The target is an HTH marR-type domain-containing protein from Curtobacterium.

Target sequence: MAAAWSKRLFGDSHFLHVANAISVGAEELDALELRDALQLSQSAVRRVLIDLEAVSLLERLERPSRTARQRYRRAAHPFWAATAALYGTAAERDE

Starting nanobody, numbered sequentially along the chain: QVQLQESGGGLVQPGGSLRLSCAASGLISSNNLMSWYRQAPGKERELVATTLSIGGYIQYADSVKGRFTISRDNAKNTVSLQMNSLKPEDTAVYYCNLLLFSSSRIEEYWGQGTQVTVSS

The two are predicted to dock like this:
């Protein structure tokens, strides 16, 4: 489990897990998909998404209606491949 | 306040070499991503090389693999780009980029750029 690495490196035990899921997943995503896939609370997912959006690593997509979930697009950036590599290294050391 | 200072640009003949350096000053978290980008006239800025401070991750653009080598000195918060076998197509302004990760924050910084010109 990479939670200890995530806490030490990013200050949030869920950051690395969420970011890796975004990196290896579909280019478009929403918070509910991540929440369900990772079995995390909405607040844990939301904190990570806010940080990633703040530096333009995620782009907010236009909502088709006021009741539609907010969708995001993963921006093209070396951060994603680097994060997936770091996650893989942390998982190996958990063995 | 973090600042990035690039150096090492200049004019060189095809087949020549240059070494770019980027020094980060200020409070730099140990978990960071340092990258070199370049932008040629009339083109969009493109990634050249990137390195993660932890874990040894390095990535190169296909156009520079085998010719360029990125390296970093974490004690000095410096990243370097050794550029060999330079071609006219490598002519661009080269920018240093730093992405810092800290408790619930991600910060991004850019240098002002250094010109590299490869011409006869």
């Amino acid at each position: 489990m990479a939670a200890a690495w995530s806490k030490r490196l990013f200050g949030d035990s869920h950051f690395l897990h969420v970011a890796n899921a975004i990196s290896v997943g579909a280019e478009e995503l929403d918070a509910l998909e991540l929440r369900d896939a990772l079995q995390l609370s909405q607040s844990a997912v939301r904190r990570v998404l806010i940080d990633l959006e703040a530096v333009s690593l995620l782009e907010r997509l236009e909502r088709p209606s006021r009741t539609a979930r907010q969708r995001y697009r993963r921006a093209a950036h070396p951060f994603w491949a680097a994060t997936a590599a770091l996650y893989g290294t942390a998982a190996e050391r958990d063995e | 306040q973090v600042q990035l200072q690039e150096s090492g640009g200049g004019l060189v003949q095809p087949g020549g070499s240059l070494r770019l350096s980027c020094a980060a000053s200020g409070l730099i978290s140990s978990n960071n991503l340092m990258s070199w980008y370049r932008q040629a006239p009339g083109k969009e800025r493109e990634l050249v090389a990137t390195t993660l401070s932890i874990g040894g991750y390095i990535q190169y653009a296909d156009s520079v693999k085998g010719r360029f080598t990125i390296s970093r000195d974490n004690a000095k918060n410096t990243v370097s780009l050794q550029m060999n076998s330079l071609k006219p197509e490598d002519t661009a302004v080269y920018y240093c980029n730093l992405l810092l990760f800290s408790s619930s924050r991600i910060e991004e910084y850019w240098g002002q750029g250094t010109q590299v010109t490869v011409s006869s």

All structures and outcomes here were predicted, and none was measured.

The first mutant changed binder Ser35 in CDR1 to Tyr and Ser104 in CDR3 to Lys, and was expected to be a weaker binder than the start. Neither design could be placed reliably on the target, so contacts offered no explanation. The starting sequence remained the baseline.

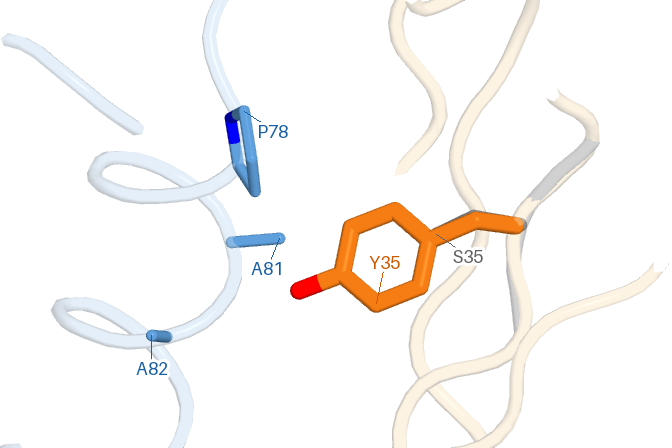
Ser35 to Tyr near target Pro78, Ala81 and Ala82, with the old binder laid onto the new pose (old side chain gray, new orange, target residues blue). The close-ups each come from a single predicted structure, whose polar contacts are dashed; a bond that most other predictions lack is treated as absent in the text.

Swapping Ile106 to Trp and Glu108 to Val, both in CDR3, was predicted to be deleterious. The binding geometry again stayed uncertain, leaving the cause unclear.

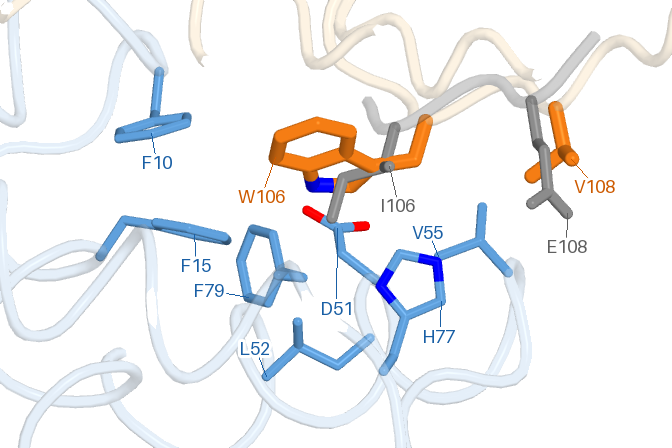
Ile106 to Trp and Glu108 to Val, with target Phe10, Phe15, Val55, His77 and Phe79.

With Ile106 to Trp alone, computed binding went up. Where the baseline had no dependable placement, Trp106 now lay against target Phe10, Phe15, Asp51, Val55 and Phe79. Its broad indole ring probably suited this largely aromatic patch, and the comparison implied that Val108 had been a liability in the previous mutant. Trp106 entered the baseline.

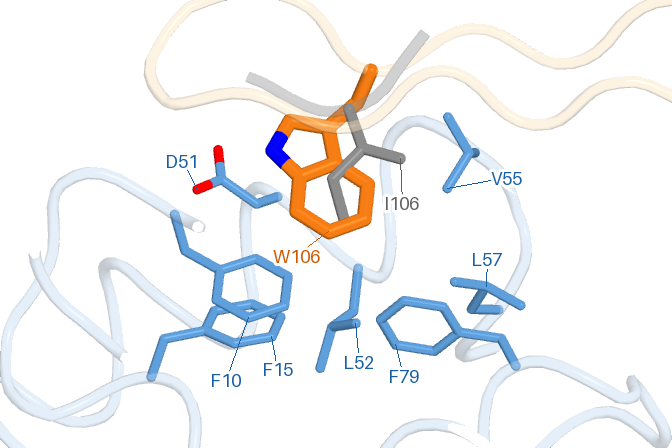
Ile106 to Trp among target Phe10, Phe15, Asp51, Val55 and Phe79.

The combination of Ser35 to Ile with the CDR3 swaps Ser102 to Arg and Glu107 to Ile was predicted to be neutral. Ile35 met target Pro78 more fully than serine had, Arg102 gave up faint contacts with target Leu9 and Phe10, and position 107 still only grazed target Val55. Trp106 gained target Leu52, but binder Leu33, Leu99 and Glu108 lost contacts along target His77 to Phe79. Gains and losses may have cancelled, and the swaps were not kept.

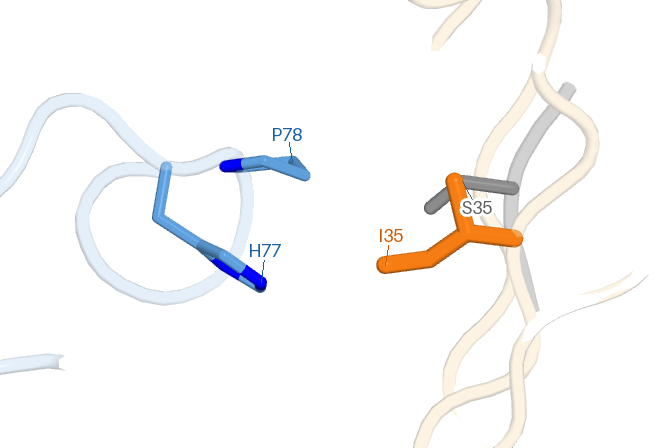
Ser35 to Ile beside target His77 and Pro78.

Changing Asn31 to Tyr in CDR1 and Tyr57 to Phe in CDR2 gave what was expected to be a much stronger binder. Asn31 had touched target Leu9 and hydrogen-bonded to its backbone, whereas Tyr31 reached target Phe10 and Leu86 and bonded to Thr83. Phe57 covered target Ala81, Ala82 and Ala85 as tyrosine had. Elsewhere, binder Ile54 gained target Leu86, and binder Phe101 lost target Phe79. Burial of the new ring at 31 was a plausible contributor, although neither swap was tested alone. Both were carried forward.

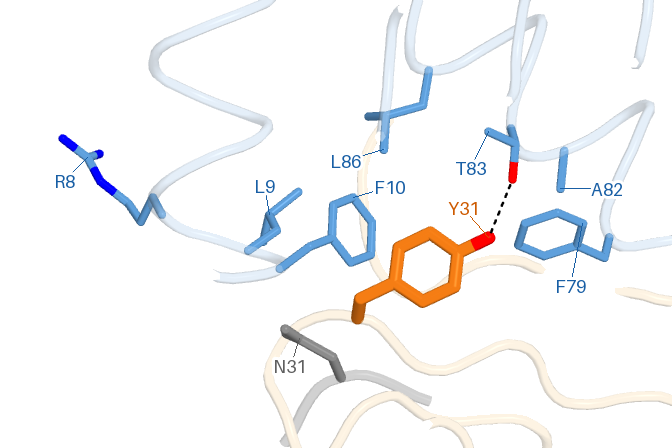
Asn31 to Tyr with target Leu9, Phe10, Thr83 and Leu86.

Thr50 to Tyr, in CDR2, sent computed binding sharply down. Threonine had rested against target Pro78, and the mutant had no reliable position on the target. There was probably too little room beside the proline for an aromatic ring.

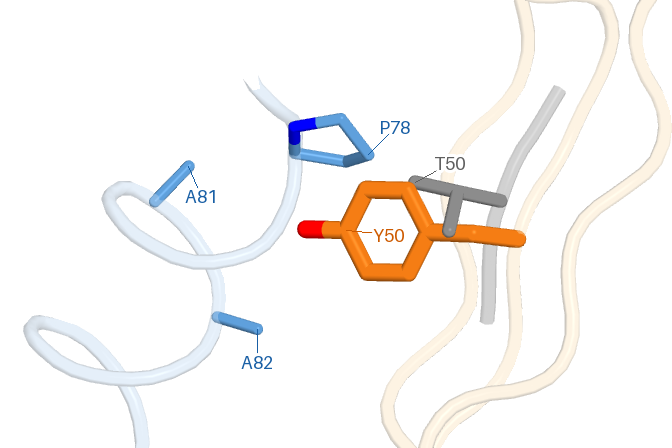
Thr50 to Tyr near target Pro78, Ala81 and Ala82.

A mutant spanning all three loops, with Ser30 to Tyr, Ile54 to Tyr and Phe101 to Leu, was predicted to be strongly deleterious. In the baseline, Ser30 brushed target Leu9, Ile54 contacted target Leu9 and Leu86, and Phe101 met target Phe10. No trustworthy complex emerged after the swaps. Crowding near the leucines or loss of the aromatic pairing could have been responsible.

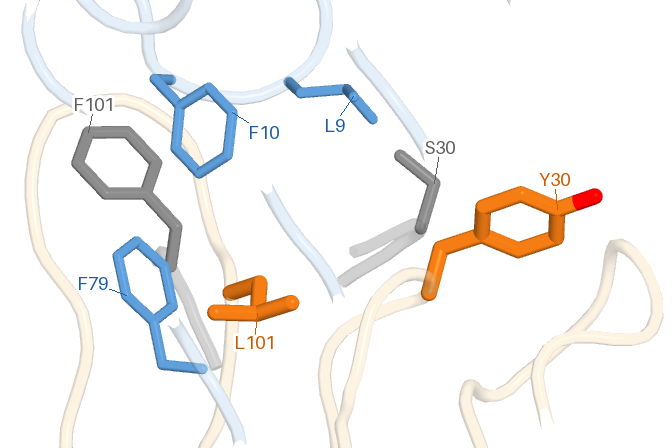
Phe101 to Leu and Ser30 to Tyr, with target Leu9, Phe10 and Phe79.

Gly55 to Val, in CDR2, was predicted to be beneficial. Glycine had made no lasting contact, while valine reached target Leu86 and Thr89. Covering more of that helix with a small nonpolar side chain apparently outweighed two losses, the Tyr31 hydrogen bond to target Thr83 and the fit of binder Leu52 against target Ala82. The valine joined the baseline.

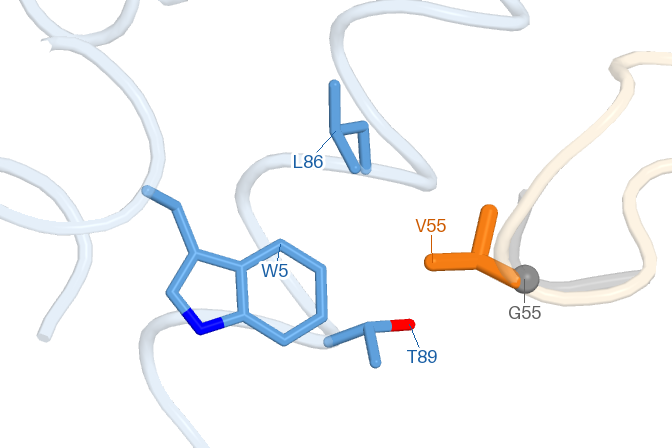
Gly55 to Val beside target Trp5, Leu86 and Thr89.

Computed binding fell steeply when binder Ser30 was changed to His and Leu52 to Gln. His30 lost the light touch on target Leu9. Gln52 hydrogen-bonded to the backbone of target Ala82, where leucine had skimmed Ala82 and Leu86, and binder Glu108 lost its bond to target His77. The new bond may not have repaid the cost of placing an amide in nonpolar surroundings.

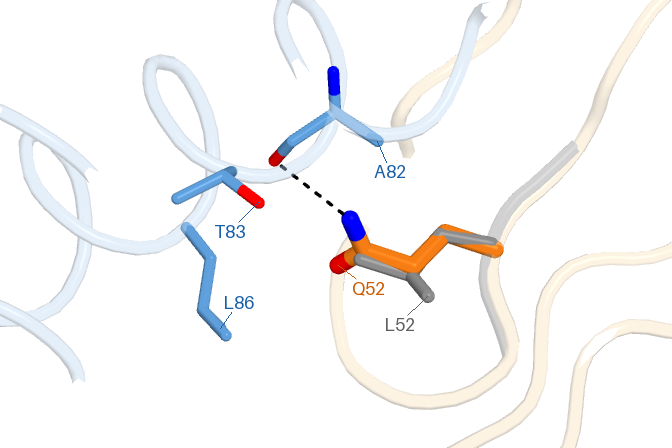
Leu52 to Gln near target Ala82, Thr83 and Leu86.

The CDR3 pair Leu99 to Trp and Trp106 to Gly was expected to make a far weaker binder. Trp99 kept leucine's contacts with target His77 and Phe79 and added Leu57, but Gly106 left the target's three phenylalanines and only grazed its Val55. Binder Tyr31 and Leu52 gained contacts, while Glu108 lost its hydrogen bond. Most likely, a tryptophan elsewhere could not compensate for vacating the aromatic patch.

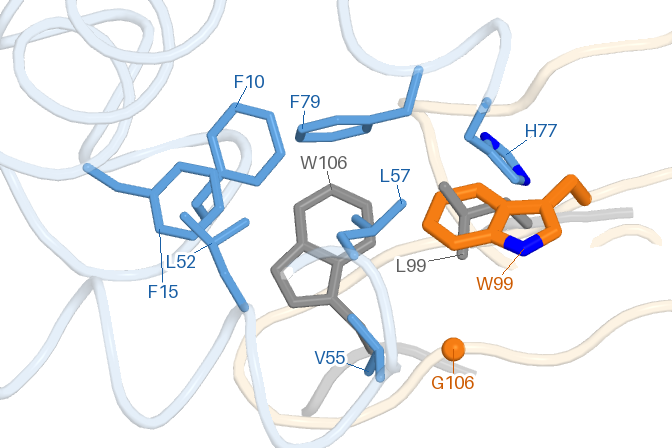
Leu99 to Trp and Trp106 to Gly, with target Phe10, Phe15, Val55, Leu57, His77 and Phe79.

Together, Leu33 to Val, Phe101 to Met and Glu107 to Thr were predicted to be highly deleterious. Leu33 in CDR1 had spanned target Pro78, Phe79 and Ala82, Phe101 had adjoined target Phe10, and Glu107 had no consistent partner. The mutant could not be placed with confidence, so shorter reach at 33 and the missing ring at 101 remained only possible causes.

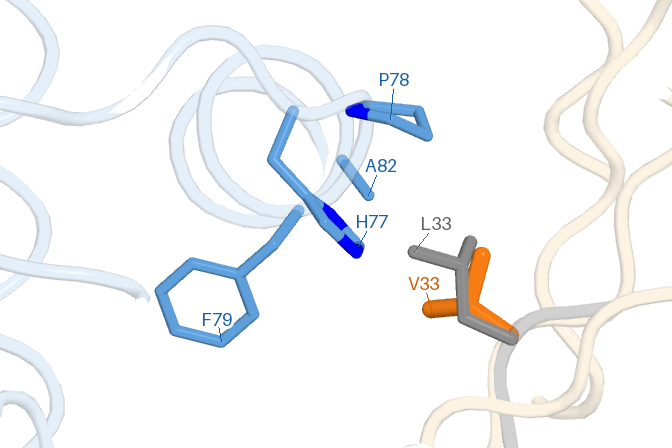
Leu33 to Val, with the mutant laid onto the earlier design's pose near target Pro78, Phe79 and Ala82.

Returning Phe57 to Tyr while swapping Leu99 to Val lowered computed binding greatly. Tyr57 covered the same target alanines, but Val99 lost target Phe79 and scarcely reached His77. Trp106 also parted from target Phe10 and Phe15, and Ile54 from target Leu9, although binder Tyr31 and Leu52 gained contacts. Shortening residue 99 may have unsettled CDR3, but a cost from the restored hydroxyl could not be excluded.

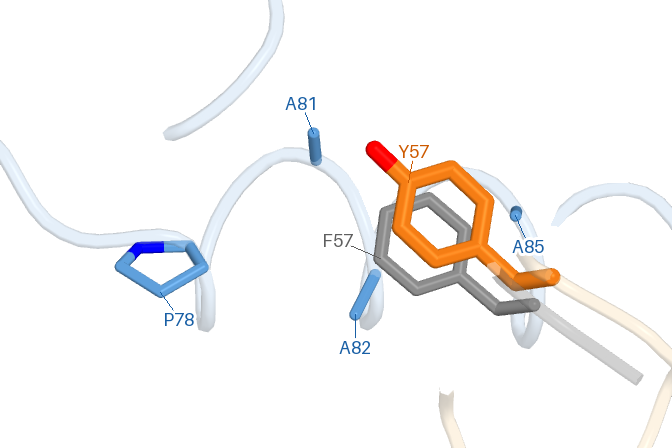
Phe57 to Tyr beside target Ala81, Ala82 and Ala85.

A much weaker binder was expected from Gln59 to Thr, Trp106 to Ile and Glu107 to Leu. Gln59 in CDR2 had made only glancing contact with target Pro78 and Ala81, and Glu107 nothing steady, whereas Trp106 had occupied the aromatic patch. The complex became uncertain, as with the earlier Ile106 designs, which pointed to the lost indole as the likeliest cause.

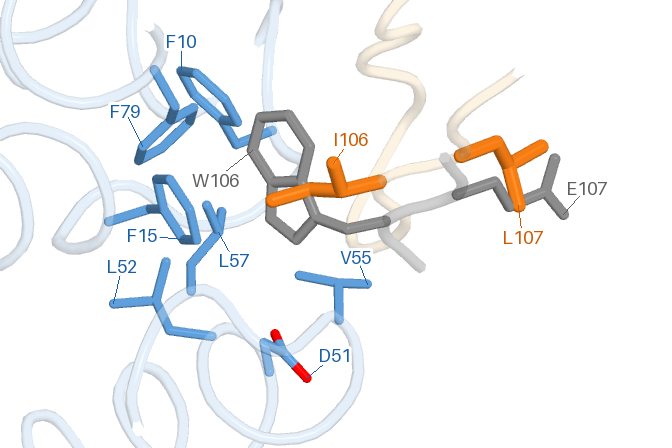
Trp106 to Ile and Glu107 to Leu, with target Phe10, Phe15, Val55 and Phe79.

With Ser35 to Met, Leu100 to Ala and Glu108 to Val, computed binding rose. Met35 lay against target His77 and Pro78, where serine had hardly reached the proline. Val108 exchanged the hydrogen bond to target His77 for nonpolar contact with target Val55, and position 100 in CDR3 had no stable contact in either form. Binder Ser30 settled against target Leu9 and bonded to its backbone, Tyr31 gained target Phe79, and Leu33 lost target Ala82. Wider nonpolar coverage may have helped, though Val108 had been unfavorable earlier and was either helped by its new context or offset by its companions. All three swaps were kept.

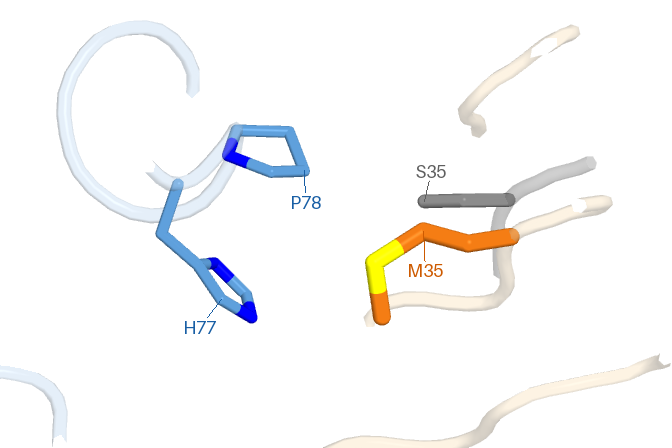
Ser35 to Met beside target His77 and Pro78.

Glu107 to His left computed binding essentially unchanged. Neither side chain held a target contact, which probably explained the tolerance, although Trp106 lost touch with target Asp51. The baseline retained glutamate.

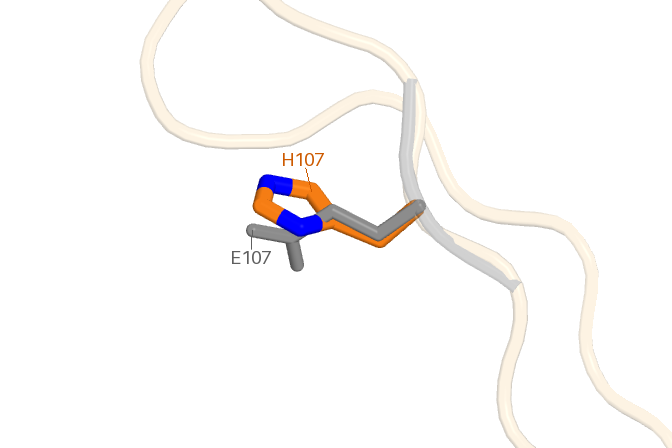
Glu107 to His, with no target residue close enough to be drawn.

Swapping Leu33 to Glu, Phe101 to Gly and Glu107 to Gly was predicted to be severely deleterious. Leu33 and Phe101 had contacted target Phe79 and Phe10, respectively, and the mutant had no well-defined binding mode. A charge beside a nonpolar surface, a missing ring and a more flexible CDR3 could each have contributed.

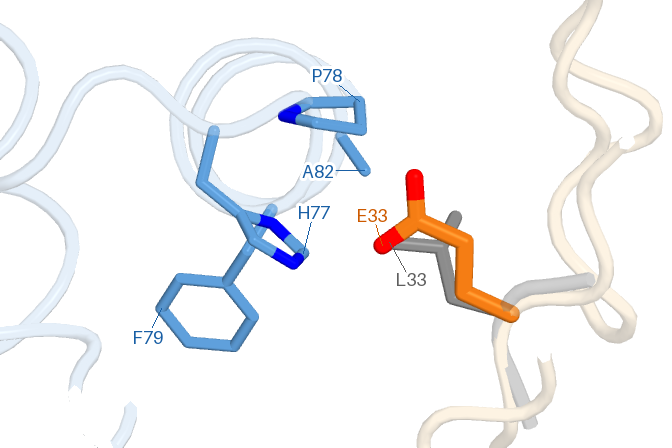
Leu33 to Glu, with the mutant laid onto the earlier design's pose near target His77, Pro78, Phe79 and Ala82.

The best design overall carried Tyr31, Met35, Val55, Phe57, Ala100, Trp106 and Val108. It had a confidently modelled interface and was expected to be a far stronger binder than the start.

Final sequence: QVQLQESGGGLVQPGGSLRLSCAASGLISSYNLMMWYRQAPGKERELVATTLSIVGFIQYADSVKGRFTISRDNAKNTVSLQMNSLKPEDTAVYYCNLLAFSSSRWEVYWGQGTQVTVSS

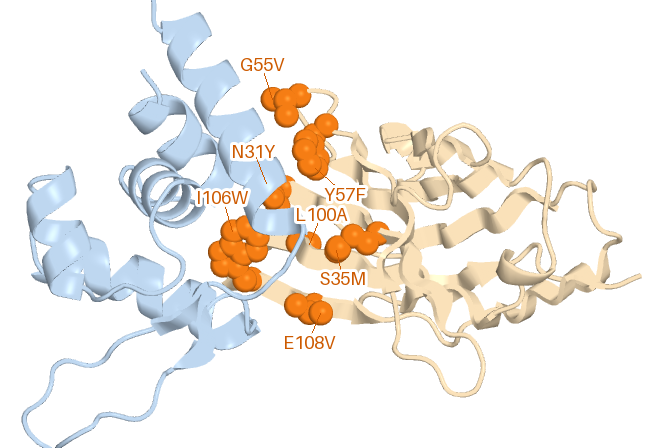
The final complex, with the target pale blue, the binder pale orange and the side chains that differ from the start as orange spheres.

Overall, the predictions favored nonpolar side chains sized to fit a mostly helical, hydrophobic site. The clearest preference was for tryptophan at binder position 106, against target Phe10, Phe15, Val55 and Phe79. Binder Tyr31, Leu33, Leu99 and Phe101 surrounded the same aromatic patch, although their contributions were never isolated. Along the target helix from Ala81 to Thr89, valine was favored over glycine at binder position 55, alongside Ile54 and Phe57. Target Pro78 accommodated the binder's flexible Met35, compact Thr50 and framework Leu47.

The predictions disfavored tyrosine at binder position 50, as well as combinations that removed the ring at 101 or 106, shortened Leu33 or Leu99, or put polar groups at 33 or 52. Hydrogen bonds to target Thr83 and His77 were both lost as computed binding improved, which suggested that close hydrophobic fit mattered more to this target than those polar contacts.